The target is a beta-lactamase from Campylobacterota.

Target sequence: MKKLNYLFIILSSASLLLYGGEMTQRSFEATLKKCEAEDNGAACAKLYYYFISSKRAYLADLQLDKQKALYYAKKACVLNDRDGCVTAGMTLYYGDQHAGIARDKESGRGLLKKACELGQDDVCTFFLNPNF

Starting nanobody, numbered sequentially along the chain: QVQLVESGGGLVQAGGSLRLSCAASGYTFSIIFMGWFRQAPGKEREGVAAMDLRRDATLYADSVKGRFTISRDKGKNTVYLQMDSLKPEDTATYYCAALLRLSPGSYKAQWGQGTQVTVSS

Computed backbone of the complex, before any changes:
Amino acid sequence: MKKLNYLFIILSSASLLLYGGEMTQRSFEATLKKCEAEDNGAACAKLYYYFISSKRAYLADLQLDKQKALYYAKKACVLNDRDGCVTAGMTLYYGDQHAGIARDKESGRGLLKKACELGQDDVCTFFLNPNF
Amino acid sequence: QVQLVESGGGLVQAGGSLRLSCAASGYTFSIIFMGWFRQAPGKEREGVAAMDLRRDATLYADSVKGRFTISRDKGKNTVYLQMDSLKPEDTATYYCAALLRLSPGSYKAQWGQGTQVTVSS
């Protein structure tokens, strides 16, 4: 029973990996279309996760992906998506030396302030402490 | 609900060291940021050190760079602040803080109760 289940799992896993890879690519392309062609801010914010996940090595170079991740988070913020504003704001506020993203405290604070204006919580108060 | 529990504060002489811990428990949400803030009597709360947990990035206030080190314990939701070369001006109540993402577009800042650090001359 255990050996038979193991063999079945291996075959099913191989099929799921191939199908999962194709579905992941289709999901990425659909999300990209929504962001770029339909100006869907939530889709732009979701693209950030496609470009920073280590589990998507088959999609793009990880180092280039962090630059694209920031681009799409910023675009999401322009489209009034709050997650985009928080994500882009935090990325610029801290910088990312490994990804070649220089720290830009002022731009980061501006995006976090917009995130606060788009919602009802104290995100900007939390991050806009004058001594960071 | 997330709870943050600080420990490791105390009284220490100038030049000494302390290590603060902050353990997060009871959470069912994404913690995207954890860090340390401090407040001395009659002063505004200020940031000390922080970690962006999604990017593994760290940030330090200029006044503590080279003396303080923030780190995390992989596999546990715990961050540490190693404080070396302590000065009397580091005397404050130290608060752990976390930024939670509760759902798309929804965030909450969670604060610990604070731990006292006193640095004597």
């Amino acid at each position: 029973m255990k050996k038979l289940n193991y063999l079945f799992i291996i075959l099913s896993s191989a099929s799921l990996l191939l199908y999962g890879g194709e579905m992941t690519q289709r999901s990425f392309e659909a999300t990209l279309k929504k962001c770029e062609a339909e100006d869907n801010g939530a889709a732009c914010a979701k693209l950030y996760y496609y470009f920073i996940s280590s589990k998507r090595a088959y999609l793009a170079d990880l180092q280039l992906d962090k630059q694209k991740a920031l681009y799409y988070a910023k675009k999401a913020c322009v489209l009034n998506d709050r997650d985009g504003c928080v994500t882009a704001g935090m990325t610029l506020y801290y910088g990312d030396q490994h990804a070649g993203i220089a720290r830009d405290k002022e731009s980061g604070r501006g995006l976090l302030k917009k995130a606060c204006e788009l919602g009802q919580d104290d995100v900007c108060t939390f991050f806009l402490n004058p001594n960071f | 609900q997330v709870q943050l529990v600080e420990s490791g504060g105390g009284l220490v002489q100038a030049g000494g060291s302390l290590r603060l811990s902050c353990a997060a428990s009871g959470y069912t949400f994404s913690i995207i940021f954890m860090g340390w803030f401090r407040q001395a009597p009659g002063k505004e709360r200020e940031g000390v050190a922080a970690m962006d947990l999604r990017r593994d990035a760290t940030l330090y206030a200029d006044s503590v760079k080279g003396r303080f080190t923030i780190s995390r314990d992989k596999g546990k939701n715990t961050v540490y602040l190693q404080m070396d070369s302590l000065k009397p001006e580091d005397t404050a109540t130290y608060y752990c803080a976390a930024l939670l993402r509760l759902s798309p577009g929804s965030y909450k800042a969670q604060w610990g109760q604070g731990t006292q650090v006193t640095v004597s001359s």

All structures and changes in binding described here are computed predictions, not measurements.

Trial 1 made F33E in CDR1 and R101D in CDR3, and the modelled complex seemed more loosely bound. The binder's F33 had lain against the target's M90, Y94, F126 and F127. Glutamate hydrogen-bonded to Y94 but kept only F126 of the other three. Reversing the charge at binder position 101 removed a salt bridge to the target's D83, and the pose shifted. Either loss could have been responsible.

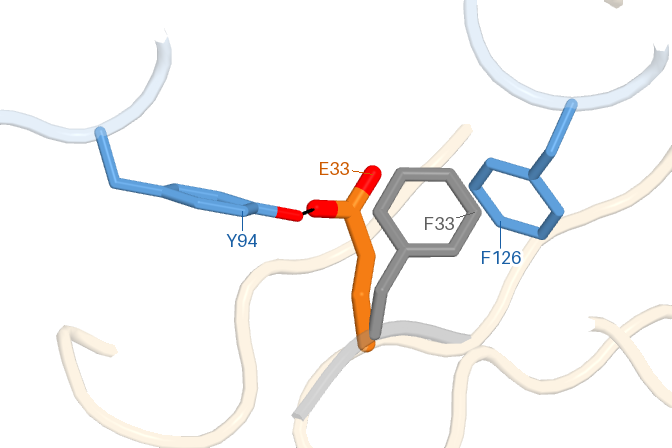
F33E near the target's Y94 and F126, with the old binder laid onto the new pose, the old side chain gray, the new one orange and target residues blue. Throughout, dashed lines are the polar contacts of just the one model drawn; the text counts only contacts that most of the models share.

Trial 2 paired R55K in CDR2 with L99F in CDR3. All told, the variant was predicted to bind far more weakly. The binder's R55 had formed a salt bridge with the target's D96, and its L99 had touched the target's F127. No reliable pose emerged to explain the result, although lysine preserves the charge, so the bulkier phenylalanine was a reasonable suspect.

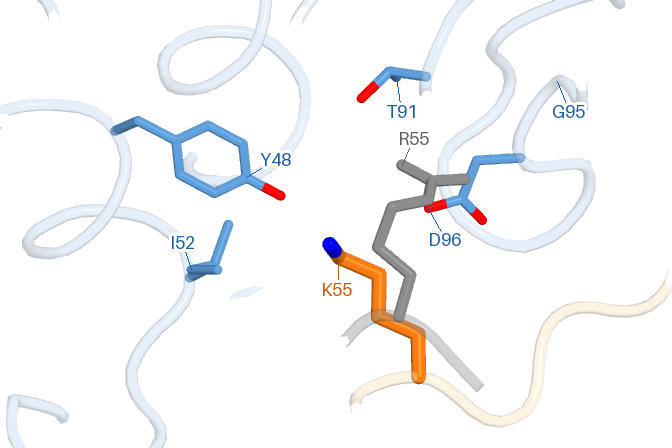
R55K, laid onto the earlier pose, near the target's T91, G95 and D96.

Trial 3 tried R55D and L99M, and predicted affinity decreased. Methionine reached both F126 and F127 of the target, but aspartate put a negative charge beside the target's D96, where there had been a salt bridge. The binder's R54 also lost its hydrogen bond to the target's Y49. Repulsion plausibly outweighed any extra packing.

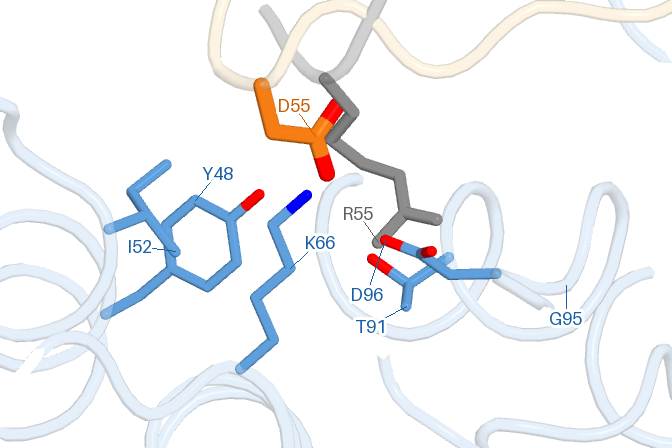
R55D near the target's T91, G95 and D96.

With the CDR3 edits G105R and Y107M of trial 4 in place, the binder was predicted to fall far short of the running best, still the starting design. The backbone of its G105 had hydrogen-bonded to the target's R82 and D83, while its Y107 had bonded to D83 and D121 and rested on V86 and V123. The variant could not be placed with confidence. Crowding at the glycine site and loss of the ring were both possible causes.

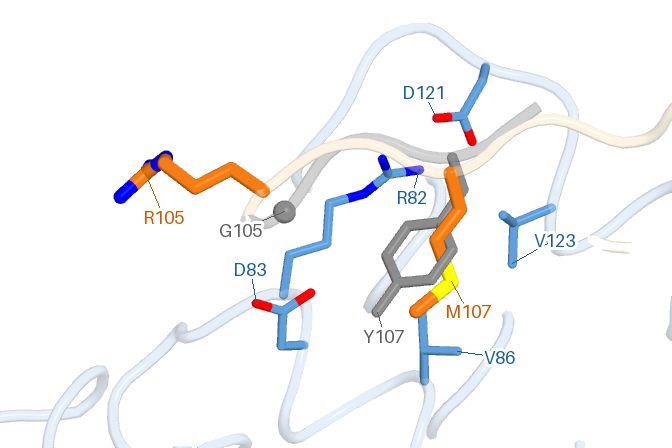
G105R and Y107M, laid onto the earlier pose, near the target's R82, D83, V86, D121 and V123.

Trial 5 made the single CDR2 edit A57E, and the modelled complex seemed much more tightly bound. Alanine had made no lasting contact, whereas glutamate formed a salt bridge with R103 in a target loop. The pose shifted, bringing the binder's F37, G47 and A50 into new contacts with the target's T125, N131 and F126, respectively. Some older contacts disappeared, including the bridge from binder R55 to target D96. The new charge pair appeared to anchor a better arrangement, and this variant became the running best.

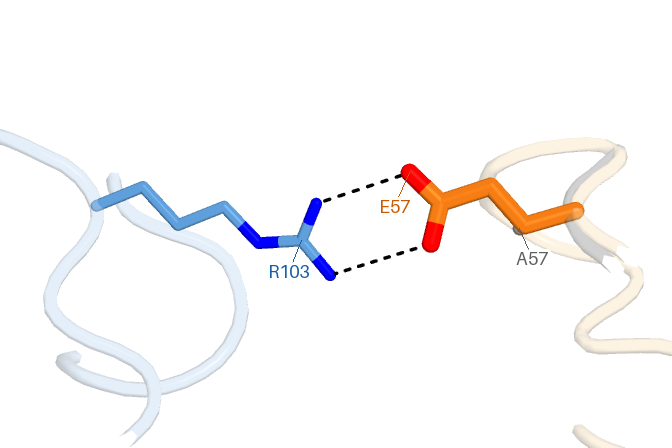
A57E beside the target's R103, with the old binder laid onto the new pose.

Trial 6 combined D52N and R54L in CDR2, and the variant was expected to bind far more weakly. Both original residues had leaned on the target's Y94, and D52 had also hydrogen-bonded to it. Asparagine kept the packing without the bond, perhaps because a neutral amide is a weaker acceptor than a carboxylate, and leucine made no consistent contact. The hold on Y94 thus loosened in two places at once.

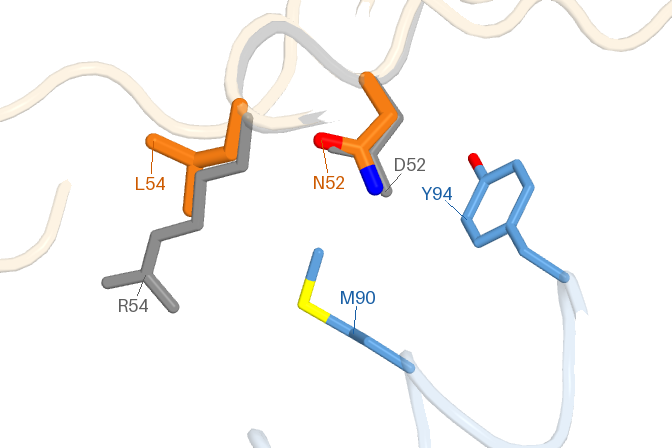
D52N and R54L near the target's M90 and Y94, with the old binder laid onto the new pose.

Trial 7 introduced I32F in CDR1, and predicted affinity stayed about the same. Isoleucine had only grazed the target's Y94, while phenylalanine settled against both M90 and Y94. The added hydrophobic contact brought no clear benefit, and the edit was not kept.

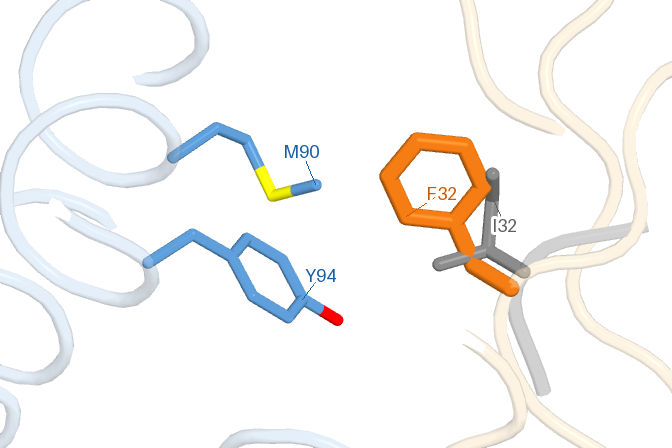
I32F beside the target's M90 and Y94.

With F33E and R55L in trial 8, the binder underperformed the running best in the prediction. Leucine stayed on the target's Y94 and removed a positive charge that had sat close to the target's R103. Glutamate, however, kept only F126 of the two target rings that F33 had touched, losing F127. As in trial 1, a carboxylate on this aromatic surface was a likely liability.

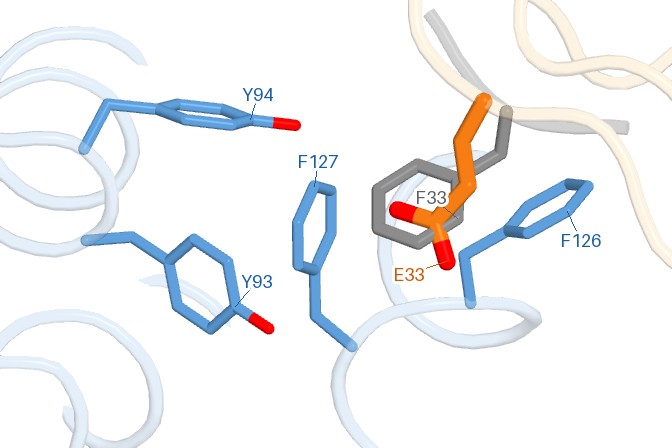
F33E near the target's Y94, F126 and F127.

Trial 9 made F33M and R54I, and the modelled complex seemed more tightly bound. Methionine touched the target's F126 but not F127, and isoleucine took over arginine's packing on the target's Y94. No contact was added to explain the gain, though uncharged side chains may be cheaper to bury against these rings. Both edits were carried forward, their separate contributions unknown.

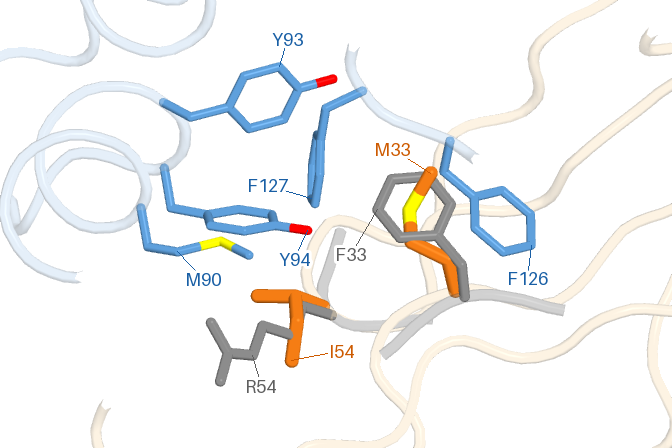
F33M and R54I near the target's Y94, F126 and F127.

Trial 10 placed L99R and Y107D in CDR3. All told, the variant was predicted to bind much more weakly, and it had no dependable pose. The binder's L99 had lain against the target's D122, F126 and F127, and its Y107 against V86, M90 and V123. Both edits brought charge to largely nonpolar surfaces, which probably could not repay the cost of stripping away water.

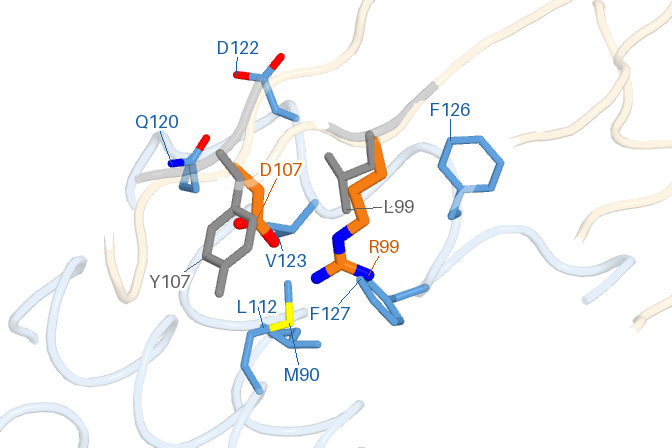
L99R and Y107D, laid onto the earlier pose, near the target's M90, D122, V123, F126 and F127.

Trial 11 made G105A and A109V in CDR3, and predicted affinity increased. Glycine had only brushed the target, whereas alanine rested against its D83. Valine retained alanine's backbone hydrogen bond to the target's D122 and its packing on D122 and T125. Elsewhere, binder I32 gained contact with target F127, and binder P104 lost a backbone bond to target Y49. The modest enlargements may have improved the fit or steadied the loop, and both entered the running best.

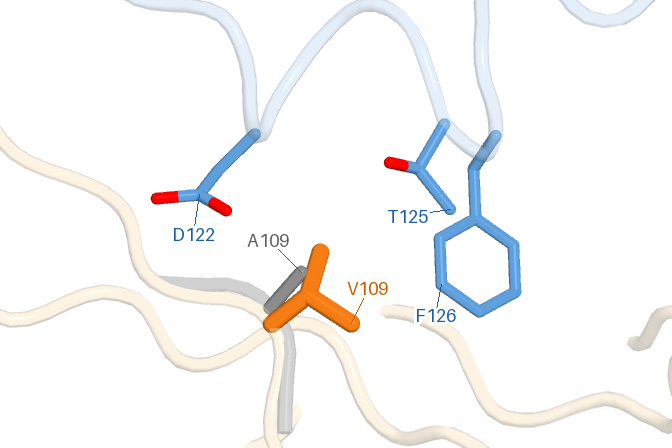
A109V beside the target's D122, T125 and F126.

With R55A and V109I in trial 12, the binder was predicted to roughly match the running best. Alanine still touched the target's Y94 and removed the like charge near R103, while isoleucine kept valine's contacts and added the target's F126. Binder E57 gained a salt bridge to target K105, but binder E46 lost its hydrogen bond to target N131. The arginine seemed dispensable in this pose, though neither edit was kept.

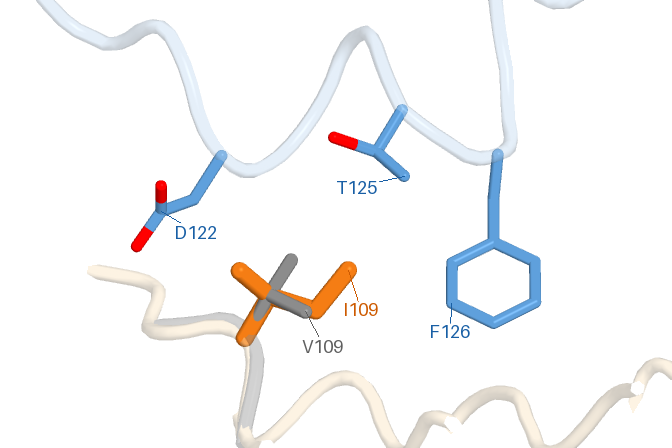
V109I beside the target's D122, T125 and F126.

Trial 13 combined L59G in CDR2 with Y107R in CDR3, and the modelled complex seemed more loosely bound. Glycine gave up most of leucine's contact with the target's F132. Arginine still lay along the target's M90 and V123 but missed V86, which tyrosine had covered. Thinner hydrophobic packing at either site could account for the decline.

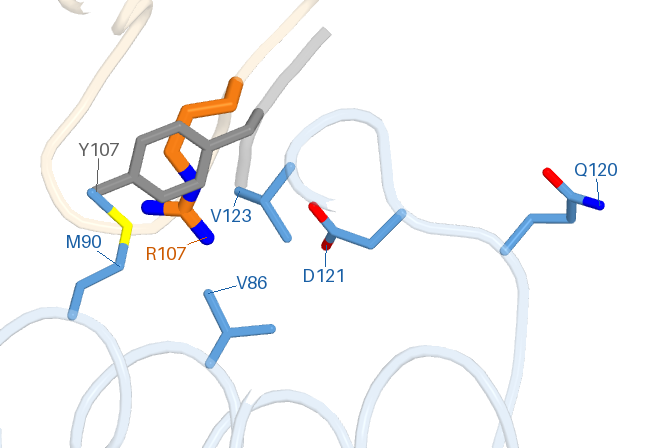
Y107R near the target's V86, M90 and V123.

Trial 14 paired D52N in CDR2 with A98D in CDR3, and the variant was expected to bind far more weakly. No trustworthy pose was found. The binder's D52 had hydrogen-bonded to the target's Y94, and its A98 had just reached the target's F126, an unpromising neighbor for a new charge. D52N had now accompanied two large declines, which suggested that the aspartate mattered, although it was never changed alone.

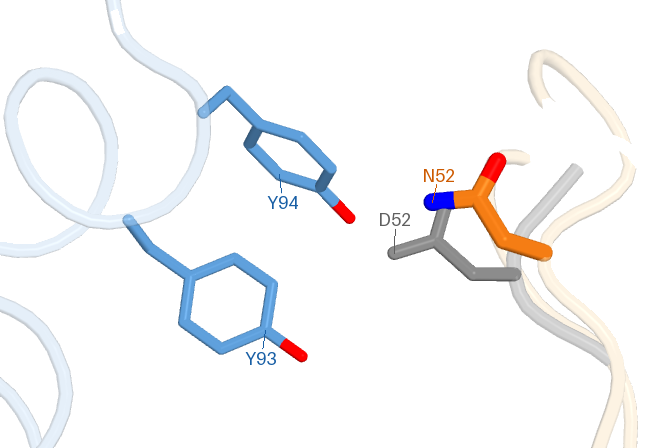
D52N, laid onto the earlier pose, near the target's Y93 and Y94.

Trial 15 tried I32W in CDR1 and L99H in CDR3, and predicted affinity dropped sharply. Tryptophan lay on the target's M90 and Y94, whereas isoleucine had touched F127. Histidine kept leucine's neighbors and added a hydrogen bond to the target's D122. However, the binder's E46, A105 and Y107 lost contacts with the target's N131, D83 and V123, respectively. The two rings may have disturbed the fit more widely than one new bond could offset.

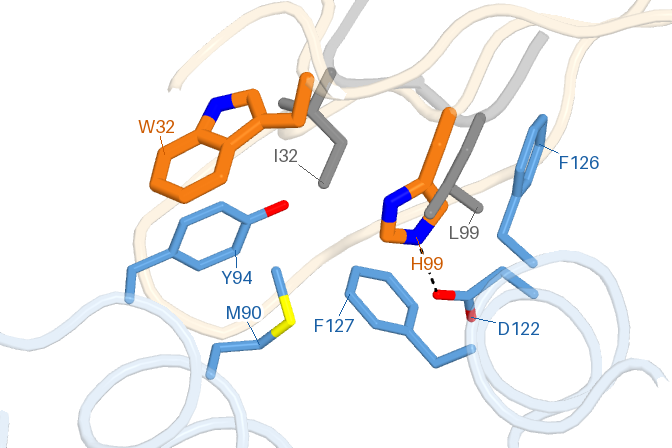
I32W and L99H near the target's M90, Y94, D122, F126 and F127.

With the CDR3 edits A105L and S106L in trial 16, the binder was predicted to underperform the running best. L105 kept the contact with the target's D83, reached its Y49 and made a backbone hydrogen bond to its Q120, while the binder's P104 lost contact with Y49. Like serine before it, L106 only skimmed Q120. These contacts did not readily explain the decline.

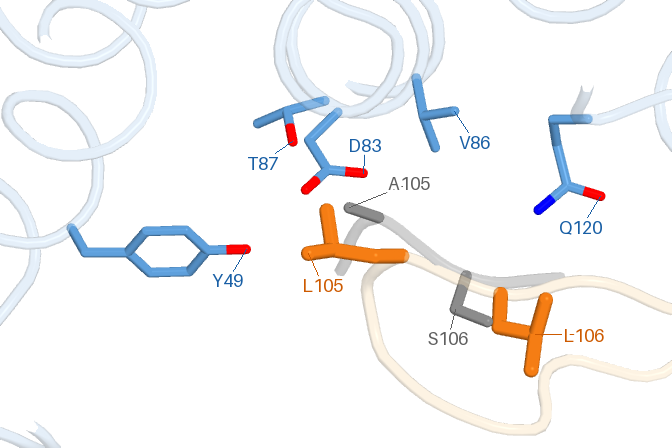
A105L and S106L near the target's Y49, D83 and Q120.

Trial 17 made R55K in CDR2 and P104K in CDR3, and the modelled complex seemed about as tightly bound. K55 stayed against the target's Y94 and R103 and hydrogen-bonded to the backbone of Y94. K104 traded proline's contact with the target's Y49 for Y48 and I52, and the bond from binder E46 to target N131 was lost. Neither edit was kept. The tolerance of K55 cast further suspicion on L99F in trial 2, although the pose had since changed.

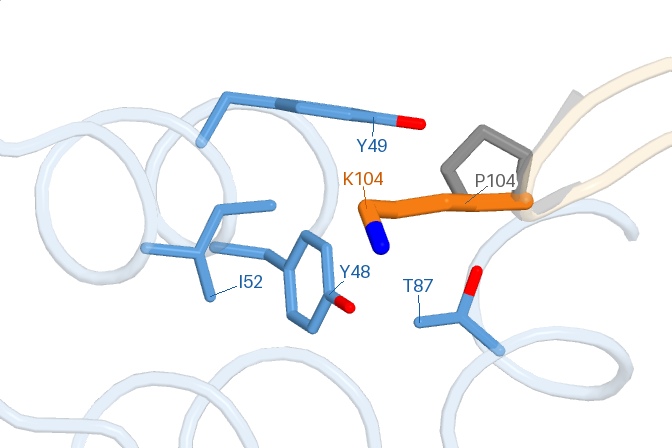
P104K near the target's Y48, Y49 and I52.

The best design overall came from trial 11 and carried F33M, R54I, A57E, G105A and A109V. It was predicted to bind far more strongly than the starting nanobody, with a confidently modelled interface.

Final sequence: QVQLVESGGGLVQAGGSLRLSCAASGYTFSIIMMGWFRQAPGKEREGVAAMDLIRDETLYADSVKGRFTISRDKGKNTVYLQMDSLKPEDTATYYCAALLRLSPASYKVQWGQGTQVTVSS

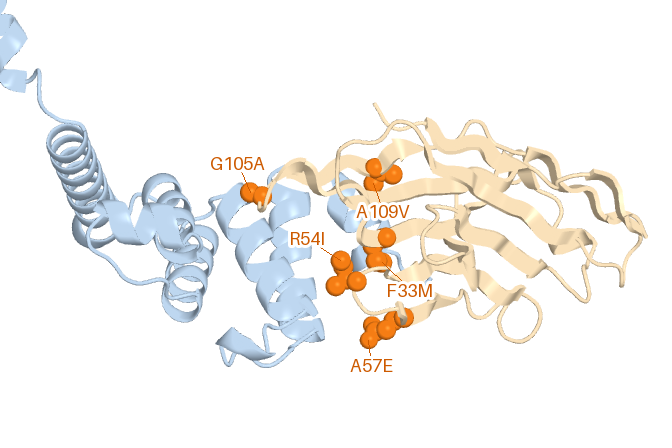
The whole final complex, with the target pale blue, the binder pale orange and the side chains that differ from the start as orange spheres.

The predictions favor a binder that covers this target's aromatic surface and anchors it with a few polar contacts. The clearest preference is for glutamate at binder position 57, opposite the target's R103, the only improvement traced to a single edit. The target's Y94 appears best served by a hydrogen bond from binder D52, with I54 packed alongside. Its F126 and F127 suit nonpolar partners such as binder M33 and L99, and its V86, M90 and V123 suit the ring of binder Y107. Binder L59 and the framework residues F37, E46, G47 and W111 complete the interface around the target's T125, N131 and F132.

Modest nonpolar side chains are favored at binder positions 105 and 109, alanine at the first and valine or isoleucine at the second, while positions 55 and 104 appear more tolerant. On the evidence of paired edits, the predictions discourage acids at binder positions 33 and 98, long side chains at 105, and replacement of D52, L99 or Y107. Extra contacts from bulkier residues did not, by themselves, reliably improve predicted binding.